Fitting a helical minibinder to 6-pyruvoyltetrahydropterin synthase

A surface that mixes nonpolar side chains, charges and exposed backbone poses a chemical problem: a binder must cover the greasy parts while compensating any polar group that it deprives of water. The site considered here, on 6-pyruvoyltetrahydropterin synthase from Mucoromycotina, is such a surface, built mostly from helices and loops.

Target sequence: MAPISYITRTQSFSAAHRLHSPQLSNEENQILYGKCNHPNFHGHNYKVEITLKGEINPITGMVMNLVDLKECIKLAVMDPLDHRNLDLDVAFFSKRPSTTENLAVFIWWNFQYHFLRNDTWRSSSAKLYKVKIFETENNIVEYMGEGELDGDAQLDATTIKLSSIGFNNENPWSLKI

Starting binder sequence: MSLYEKLLNLIERFVSSKKNKKILKKLAKELQKMVDESENPSQTRSIALLLITVIIDMIKKGMSEEEAKKLIKKYQ

Structure prediction before any mutation:
Amino acid sequence: MAPISYITRTQSFSAAHRLHSPQLSNEENQILYGKCNHPNFHGHNYKVEITLKGEINPITGMVMNLVDLKECIKLAVMDPLDHRNLDLDVAFFSKRPSTTENLAVFIWWNFQYHFLRNDTWRSSSAKLYKVKIFETENNIVEYMGEGELDGDAQLDATTIKLSSIGFNNENPWSLKI
Amino acid sequence: MSLYEKLLNLIERFVSSKKNKKILKKLAKELQKMVDESENPSQTRSIALLLITVIIDMIKKGMSEEEAKKLIKKYQ
Repeated sequence: MAPISYITRTQSFSAAHRLHSPQLSNEENQILYGKCNHPNFHGHNYKVEITLKGEINPITGMVMNLVDLKECIKLAVMDPLDHRNLDLDVAFFSKRPSTTENLAVFIWWNFQYHFLRNDTWRSSSAKLYKVKIFETENNIVEYMGEGELDGDAQLDATTIKLSSIGFNNENPWSLKI
Repeated sequence: MSLYEKLLNLIERFVSSKKNKKILKKLAKELQKMVDESENPSQTRSIALLLITVIIDMIKKGMSEEEAKKLIKKYQ
């Protein structure tokens, strides 16, 4: 068995959002989220760390080419999120509050989607290990793919992804059509 | 509802080709086995749903059955 290592690449992006649950009343949302519920939206400068686990290729000495990892992060994070409104521009958040926890879940699945659709990337030994998000220096979330989306939400999310024959149809997880 | 039943429902809803349905139903059995043998079944169920989603899309674009089996095996 070849040596195994973990590689991490970081990326910063800026996005606007509002914390609001469609399953709660307006009053309940205001009490729960406070200032984060303000209808004019607010923004964060997020930092994300994407960690892959894999065997060190004996010929190249790499788990994954860092240029390829950068490109996958561009597709999964930068293109859908940078300078965007999470609630208005990202379909995943049309039915879900845009909490940092849910953002980590979105990035995990969107990264996997792009990673697995690329023939070279999916053929390597590398697997996504962790998504870590800094909403601020003090508010940090990690997600390692544990748990399942609740049963109906997983089916609905999969159905949306498969039926997203949209305007450009490039990424059904990320852009509102 | 079991994972296998969820996978069958997705295949019947989104796949029209009888040939591709047959291939995907075999792959759904492999995905169920992957979950049954997993030390972390809830995480593995989520991976299996992702994999069937990717495979359904990529088979429409020319992915072979052999390529799909390789992808599943990577996550076993």

The binder has 76 residues, so every residue numbered above 100 belongs to the target. Its helix 3 lies across the site, with further contacts from helices 1 and 4. Each step alters the parent sequence, meaning the best design so far. All structures and binding effects described here are computed, not measured.

The first step makes the substitution Ser42→Ala in binder helix 3, where the serine rests against target Gly147. Engineered into the parent sequence, it is predicted to tighten binding. The alanine contacts target Glu148, while binder Gln43 and Ser46 gain hydrogen bonds to the backbone of the same loop and Ser46 gives up one to Gln154. Removing the hydroxyl may let the helix settle better against the loop. Ala42 is carried forward.

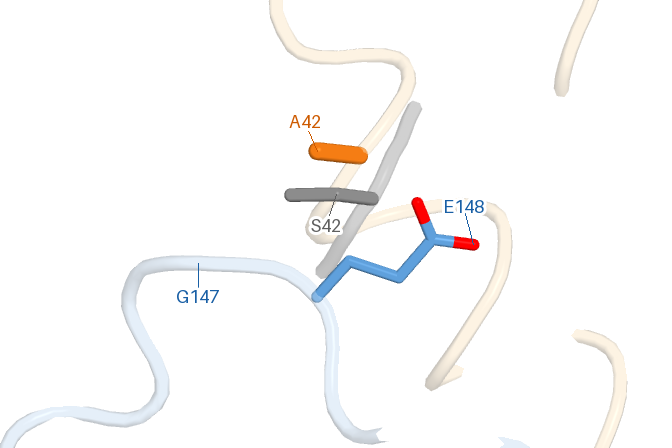
Ser42→Ala, with the old side chain in gray, the new one in orange, and target Gly147 and Glu148 in blue. Dashes in these pictures mark polar contacts in a single prediction; some don't hold up in repeat predictions, and the text doesn't count them.

Leu49→Arg replaces a helix 3 leucine that touches target Gly151 and Gln154. Judged against the parent sequence, it confers improved predicted binding. The arginine forms a salt bridge with Glu148, hydrogen bonds to Gln154 and the Leu149 backbone, and lies against Gly151 and Trp173. In helix 1, binder Leu7 and Leu10 now reach target Trp173, and Leu10 also meets Pro172. Arginine probably suits this spot because its stem preserves packing while its charged tip finds polar partners. Arg49 joins the parent sequence.

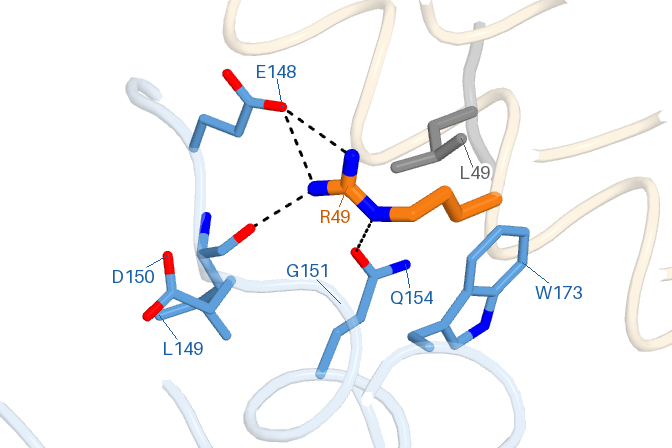
Leu49→Arg among target Glu148, Leu149, Gly151, Gln154 and Trp173.

Lys74→Glu/Tyr75→His alters neighbors in helix 4. The lysine hydrogen bonds to the target backbone at Arg122, Ser124 and Ala126, and the tyrosine lies against Leu116 and Lys127. Predicted affinity for this variant goes down sharply. Glu74 holds no steady contact, His75 only grazes Leu116, and the binder shifts position. Glutamate cannot donate hydrogen bonds to backbone carbonyls, which may contribute, but the two effects cannot be separated. The pair is discarded.

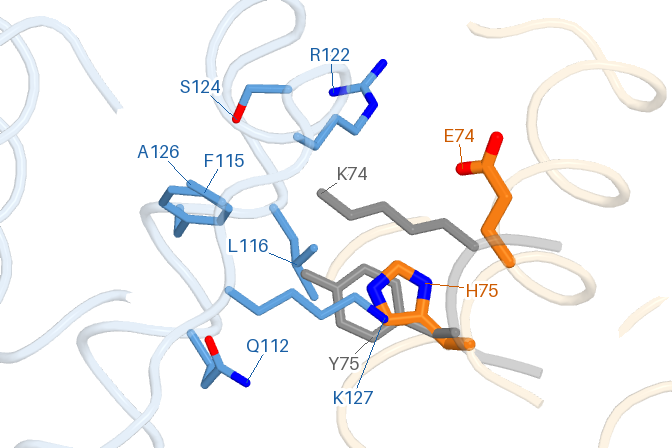
Lys74→Glu/Tyr75→His with target Leu116, Arg122, Ser124, Ala126 and Lys127.

Lys61→Arg changes a helix 3 residue that sits near the like charge of target Arg117. Modelled binding by the variant resembles that of the parent sequence. The arginine remains close to Arg117, so the electrostatic situation is presumably little altered. Lys61 stays.

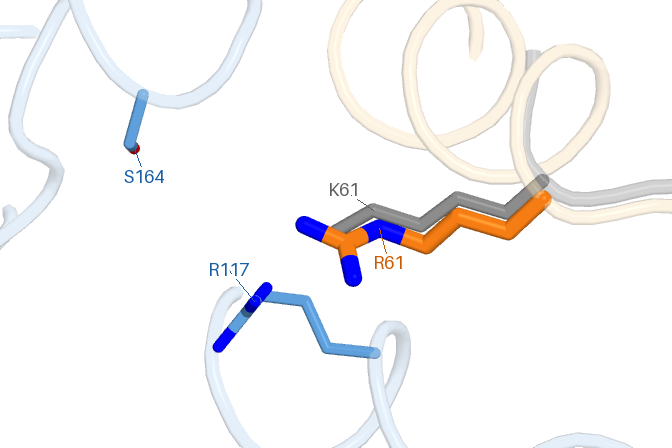
Lys61→Arg near target Arg117 and Ser164.

Tyr75→Met exchanges the ring that touches target Leu116 and Lys127 for a flexible, nonpolar chain. Introduced into the parent sequence, it is predicted to loosen binding. Methionine keeps the Leu116 contact but not that with Lys127, and binder Leu7 and Leu10 lose their hold on the Pro172–Trp173 patch. The broad tyrosine ring seems better able to span both partners, and it is retained.

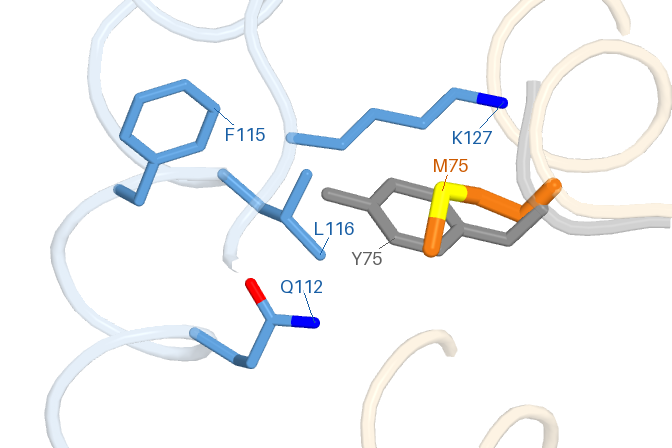
Tyr75→Met beside target Gln112, Phe115, Leu116 and Lys127.

Leu50→Asn falls in the middle of helix 3, where the leucine nestles among target Trp109, Gln112, Tyr113 and Leu116. Compared with the parent sequence, it confers greatly diminished binding in the model. Asparagine reaches only Trp109 and Gln112, and the binder shifts, gaining polar contacts around Glu146 to Glu148 while losing helix 1 packing. The likely cost is placing an amide in a largely nonpolar pocket. Leu50 is kept.

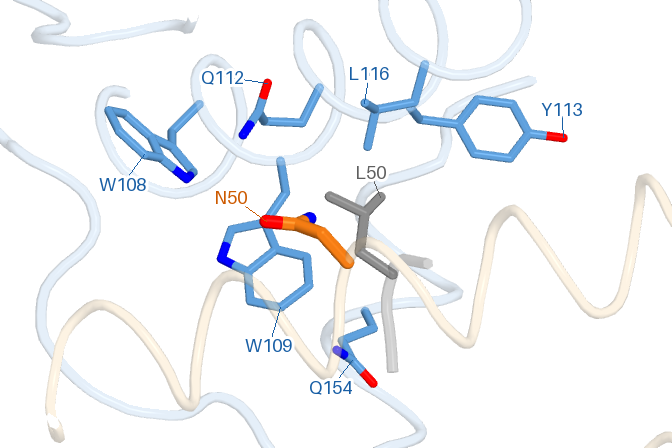
Leu50→Asn among target Trp109, Gln112, Tyr113 and Leu116.

Phe14→Arg/Arg49→Asp replaces both a helix 1 ring that contacts target Phe167, Pro172 and Leu175 and the arginine paired with Glu148. Predicted affinity falls steeply. Arg14 finds no lasting partner, Asp49 merely brushes Gln154, and the binder moves on the site. Lost aromatic packing and a negative charge near Glu148 are both plausible causes, and neither substitution is adopted.

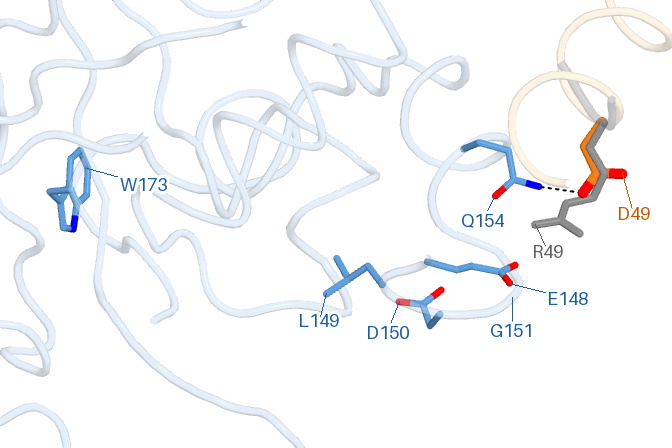
Arg49→Asp with target Glu148, Asp150, Gln154 and Trp173.

Arg49→Ile puts a branched hydrocarbon where the arginine engages target Glu148, Leu149, Gly151, Gln154 and Trp173. Computed binding by this variant trails that of the parent sequence. Isoleucine touches only Gln154, and the helix 1 contacts that arrived with arginine disappear. As with the original leucine, a nonpolar side chain apparently cannot exploit the polar groups here. Arg49 remains.

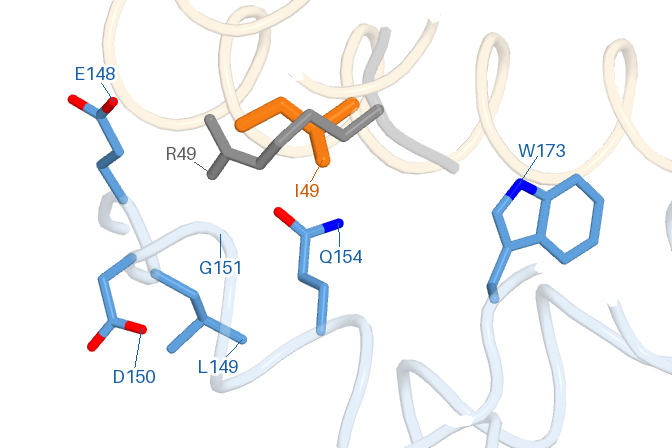
Arg49→Ile with target Glu148, Leu149, Gly151, Gln154 and Trp173.

Met58→Arg alters a helix 3 methionine that leans on target Arg122. Built into the parent sequence, it is expected to weaken binding. The new arginine makes a salt bridge with Asp119 and a hydrogen bond to the Arg117 backbone, but it also sits near the positive Arg122, which loses its packing with binder Met63 and Leu71. Repulsion and lost packing may outweigh the added polar bonds, and Met58 stays.

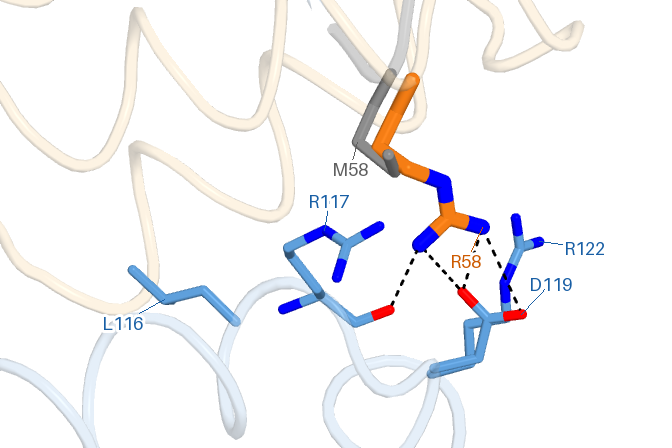
Met58→Arg near target Arg117, Asp119 and Arg122.

Thr53→Val/Tyr75→His changes a helix 3 threonine touching target Tyr113 and Phe167, along with the tyrosine on Leu116 and Lys127. Judged against the parent sequence, the pair confers diminished predicted binding. Val53 keeps only Phe167, and His75 makes just glancing contact with the tyrosine's partners. A cost at position 75 would agree with the methionine result, although neither substitution is tested alone. Both are dropped.

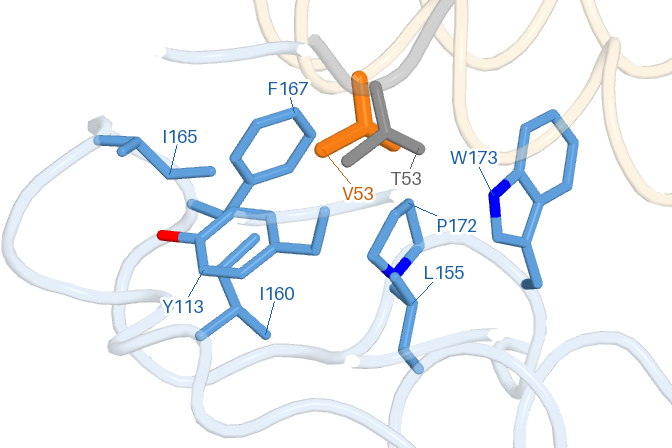
Thr53→Val among target Tyr113, Phe167 and Trp173.

Leu50→Phe enlarges the side chain enclosed by target Trp109, Gln112, Tyr113 and Leu116. Predicted affinity for the variant goes down markedly. The ring retains the first three partners and reaches Thr158, but loses Leu116. Since asparagine also fares poorly, the pocket appears to select for leucine's shape as well as its hydrophobicity. The parent sequence is unchanged.

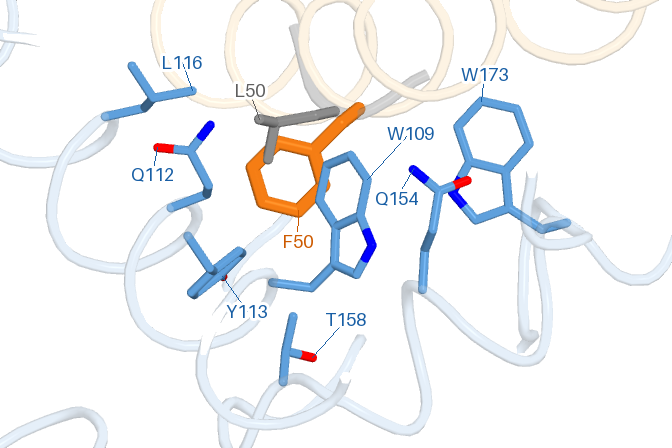
Leu50→Phe among target Trp109, Gln112, Tyr113, Leu116 and Thr158.

Tyr75→Gln places an amide where the helix 4 ring meets target Leu116 and Lys127. Modelled binding falls far behind that of the parent sequence. Glutamine scarcely reaches Leu116, and binder Ala42, Gln43 and Ile56 also lose contacts. The larger penalty than with methionine suggests that nonpolar contact with Leu116 is an important part of the tyrosine's role. Tyr75 is retained.

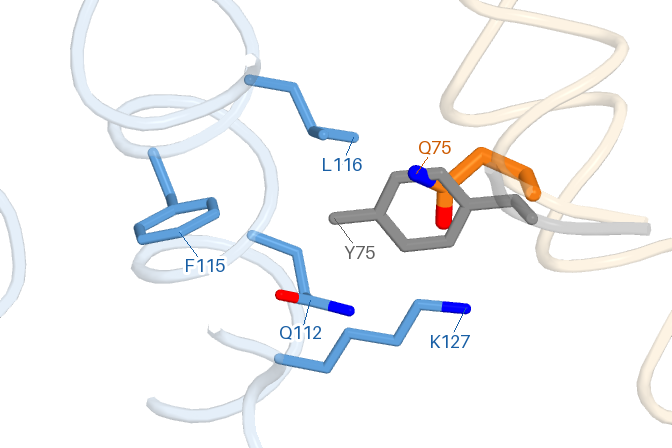
Tyr75→Gln beside target Gln112, Phe115, Leu116 and Lys127.

Gln43→Ile/Lys74→Arg changes two residues that hydrogen bond to target backbone: the helix 3 glutamine at Gly145, and the helix 4 lysine at Arg122, Ser124 and Ala126. Engineered into the parent sequence, the pair is predicted to loosen binding greatly. Ile43 touches Gly145 without a hydrogen bond, Arg74 misses Ala126, and the binder shifts. Disturbing two separate anchors may unsettle the whole interface, though their shares are unknown. Neither substitution is kept.

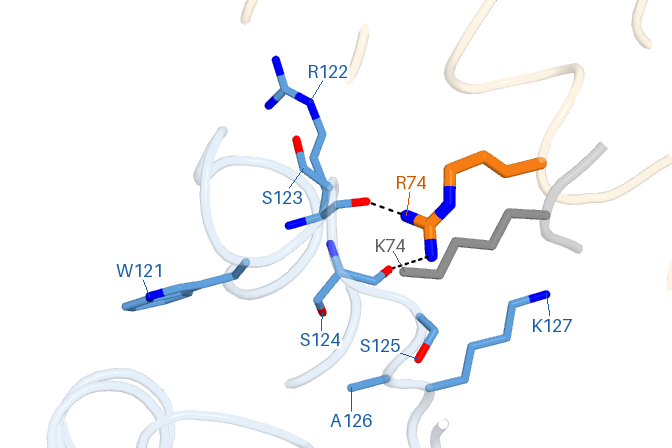
Lys74→Arg with target Arg122, Ser124, Ala126 and Lys127.

Leu71→Phe replaces a helix 4 leucine that rests on target Arg122. Relative to the parent sequence, it confers much poorer computed binding. The ring keeps Arg122 and adds Leu116, so the local contacts do not explain the result. Binder Leu7 and Leu10 do leave the Pro172–Trp173 patch, perhaps because the extra bulk alters how the helices sit. Leu71 stays.

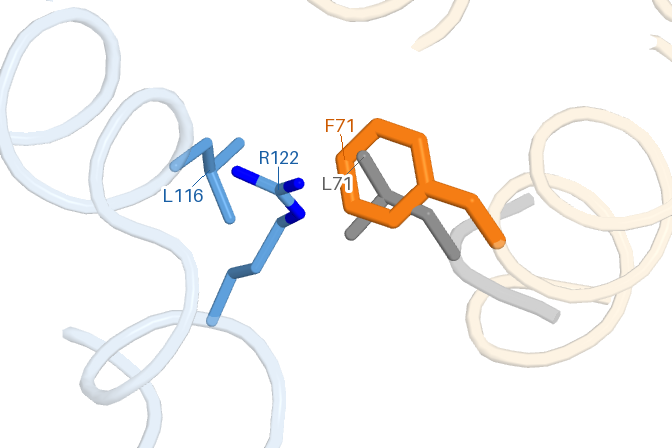
Leu71→Phe next to target Leu116 and Arg122.

Arg45→Ser shortens a helix 3 residue that lies along target Glu148 and forms a salt bridge with it. Predicted affinity drops sharply. Serine makes no stable contact, and binder Arg49 loses its own salt bridge to Glu148. Arg45 may therefore help hold the glutamate where both arginines can reach it, and it remains in the parent sequence.

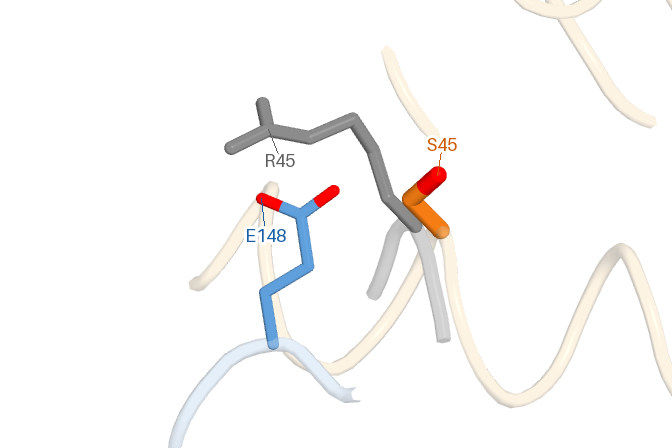
Arg45→Ser opposite target Glu148.

Val54→Tyr puts a large ring on helix 3 where valine touches target Leu116. Binding by this variant is predicted to trail that of the parent sequence. Tyrosine contacts Leu116, Arg117 and Arg122 and hydrogen bonds to the last, but binder Met58 and Met63 lose contact with Arg122. The ring seems to displace existing packing to make its own, and Val54 is kept.

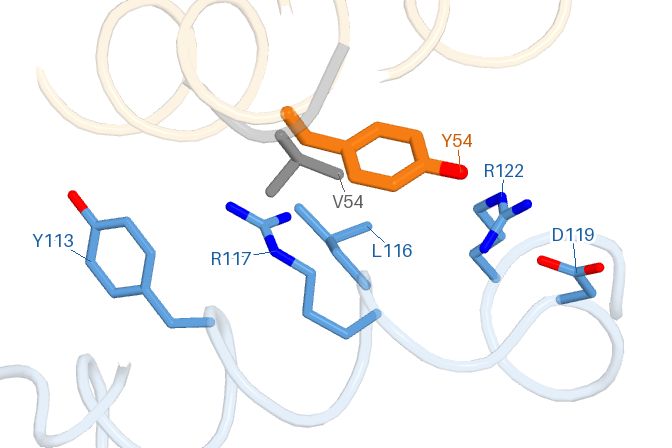
Val54→Tyr among target Leu116, Arg117 and Arg122.

Lys74→Arg, now made alone, replaces the amine that bonds to the backbone of target Arg122, Ser124 and Ala126. Placed in the parent sequence, it loosens modelled binding. Arginine preserves those bonds, but brings its charge close to Lys127 and no longer touches Ser125, while helix 1 again loses contacts. The compact lysine tip probably fits this loop better, and Lys74 stays.

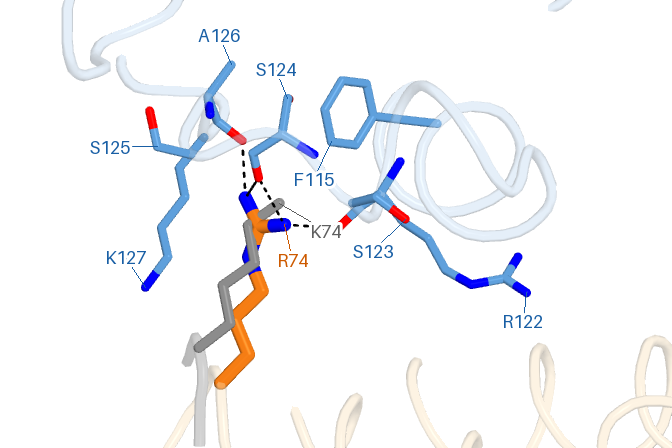
Lys74→Arg with target Arg122, Ser124, Ser125, Ala126 and Lys127.

Phe14→Tyr/Thr53→Ile alters the helix 1 ring on target Phe167, Pro172 and Leu175 and the helix 3 threonine on Tyr113 and Phe167. Judged against the parent sequence, the pair confers improved predicted binding. Tyr14 keeps the ring's contacts and adds a hydrogen bond to Glu170, while Ile53 keeps Phe167 and trades Tyr113 for Trp173. The gain could come from the new bond, from fuller nonpolar packing, or from both. The two are carried forward together.

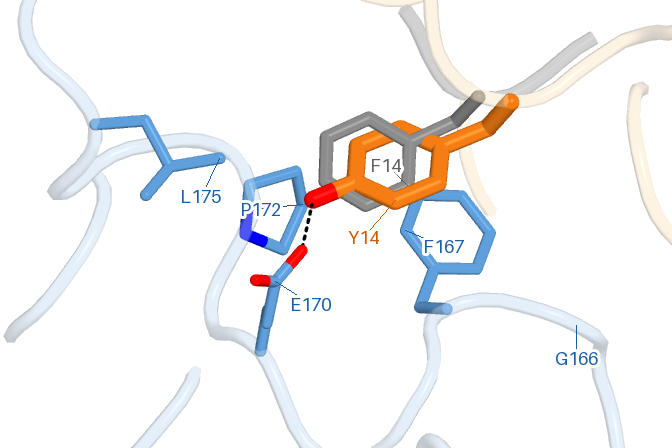
Phe14→Tyr with target Phe167, Glu170, Pro172 and Leu175.

The best design overall carries Phe14→Tyr/Ser42→Ala/Leu49→Arg/Thr53→Ile. It is predicted to bind far better than the starting design, and its interface is modelled with confidence.

Final binder sequence: MSLYEKLLNLIERYVSSKKNKKILKKLAKELQKMVDESENPAQTRSIARLLIIVIIDMIKKGMSEEEAKKLIKKYQ

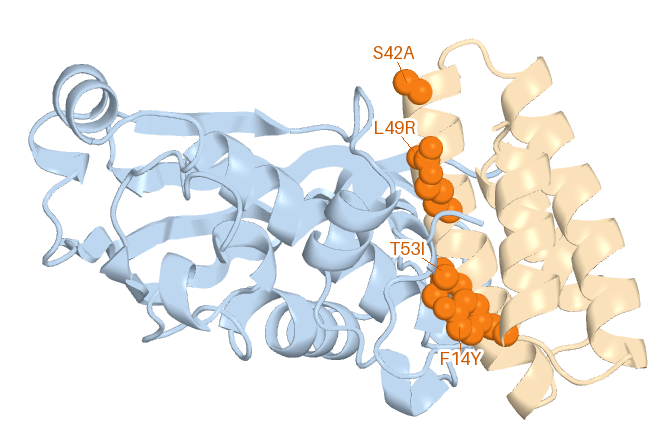
The final complex, with the target in pale blue, the binder in pale orange, and side chains that differ from the start as orange spheres.

For this target, the predictions favor a helix 3 with leucine at position 50, in the pocket lined by Trp109, Tyr113 and Leu116, and arginines at 45 and 49 facing Glu148, with alanine nearby at 42. On helix 4 they favor lysine at 74 to bond with target backbone and tyrosine at 75 to span Leu116 and Lys127. Toward target Phe167, Pro172 and Trp173, they favor Tyr14 and Ile53 as a pair, alongside Leu7 and Leu10, whose contacts vanish in many of the poorer variants.

The predictions disfavor removing either arginine near Glu148, placing asparagine at 50 or glutamine at 75, and introducing arginine at 58 or 74, next to the target's own positive charges. They also favor keeping aliphatic side chains at 50, 54 and 71, where aromatic rings find new partners yet lower the expected affinity. A new contact must be weighed against whatever it displaces elsewhere.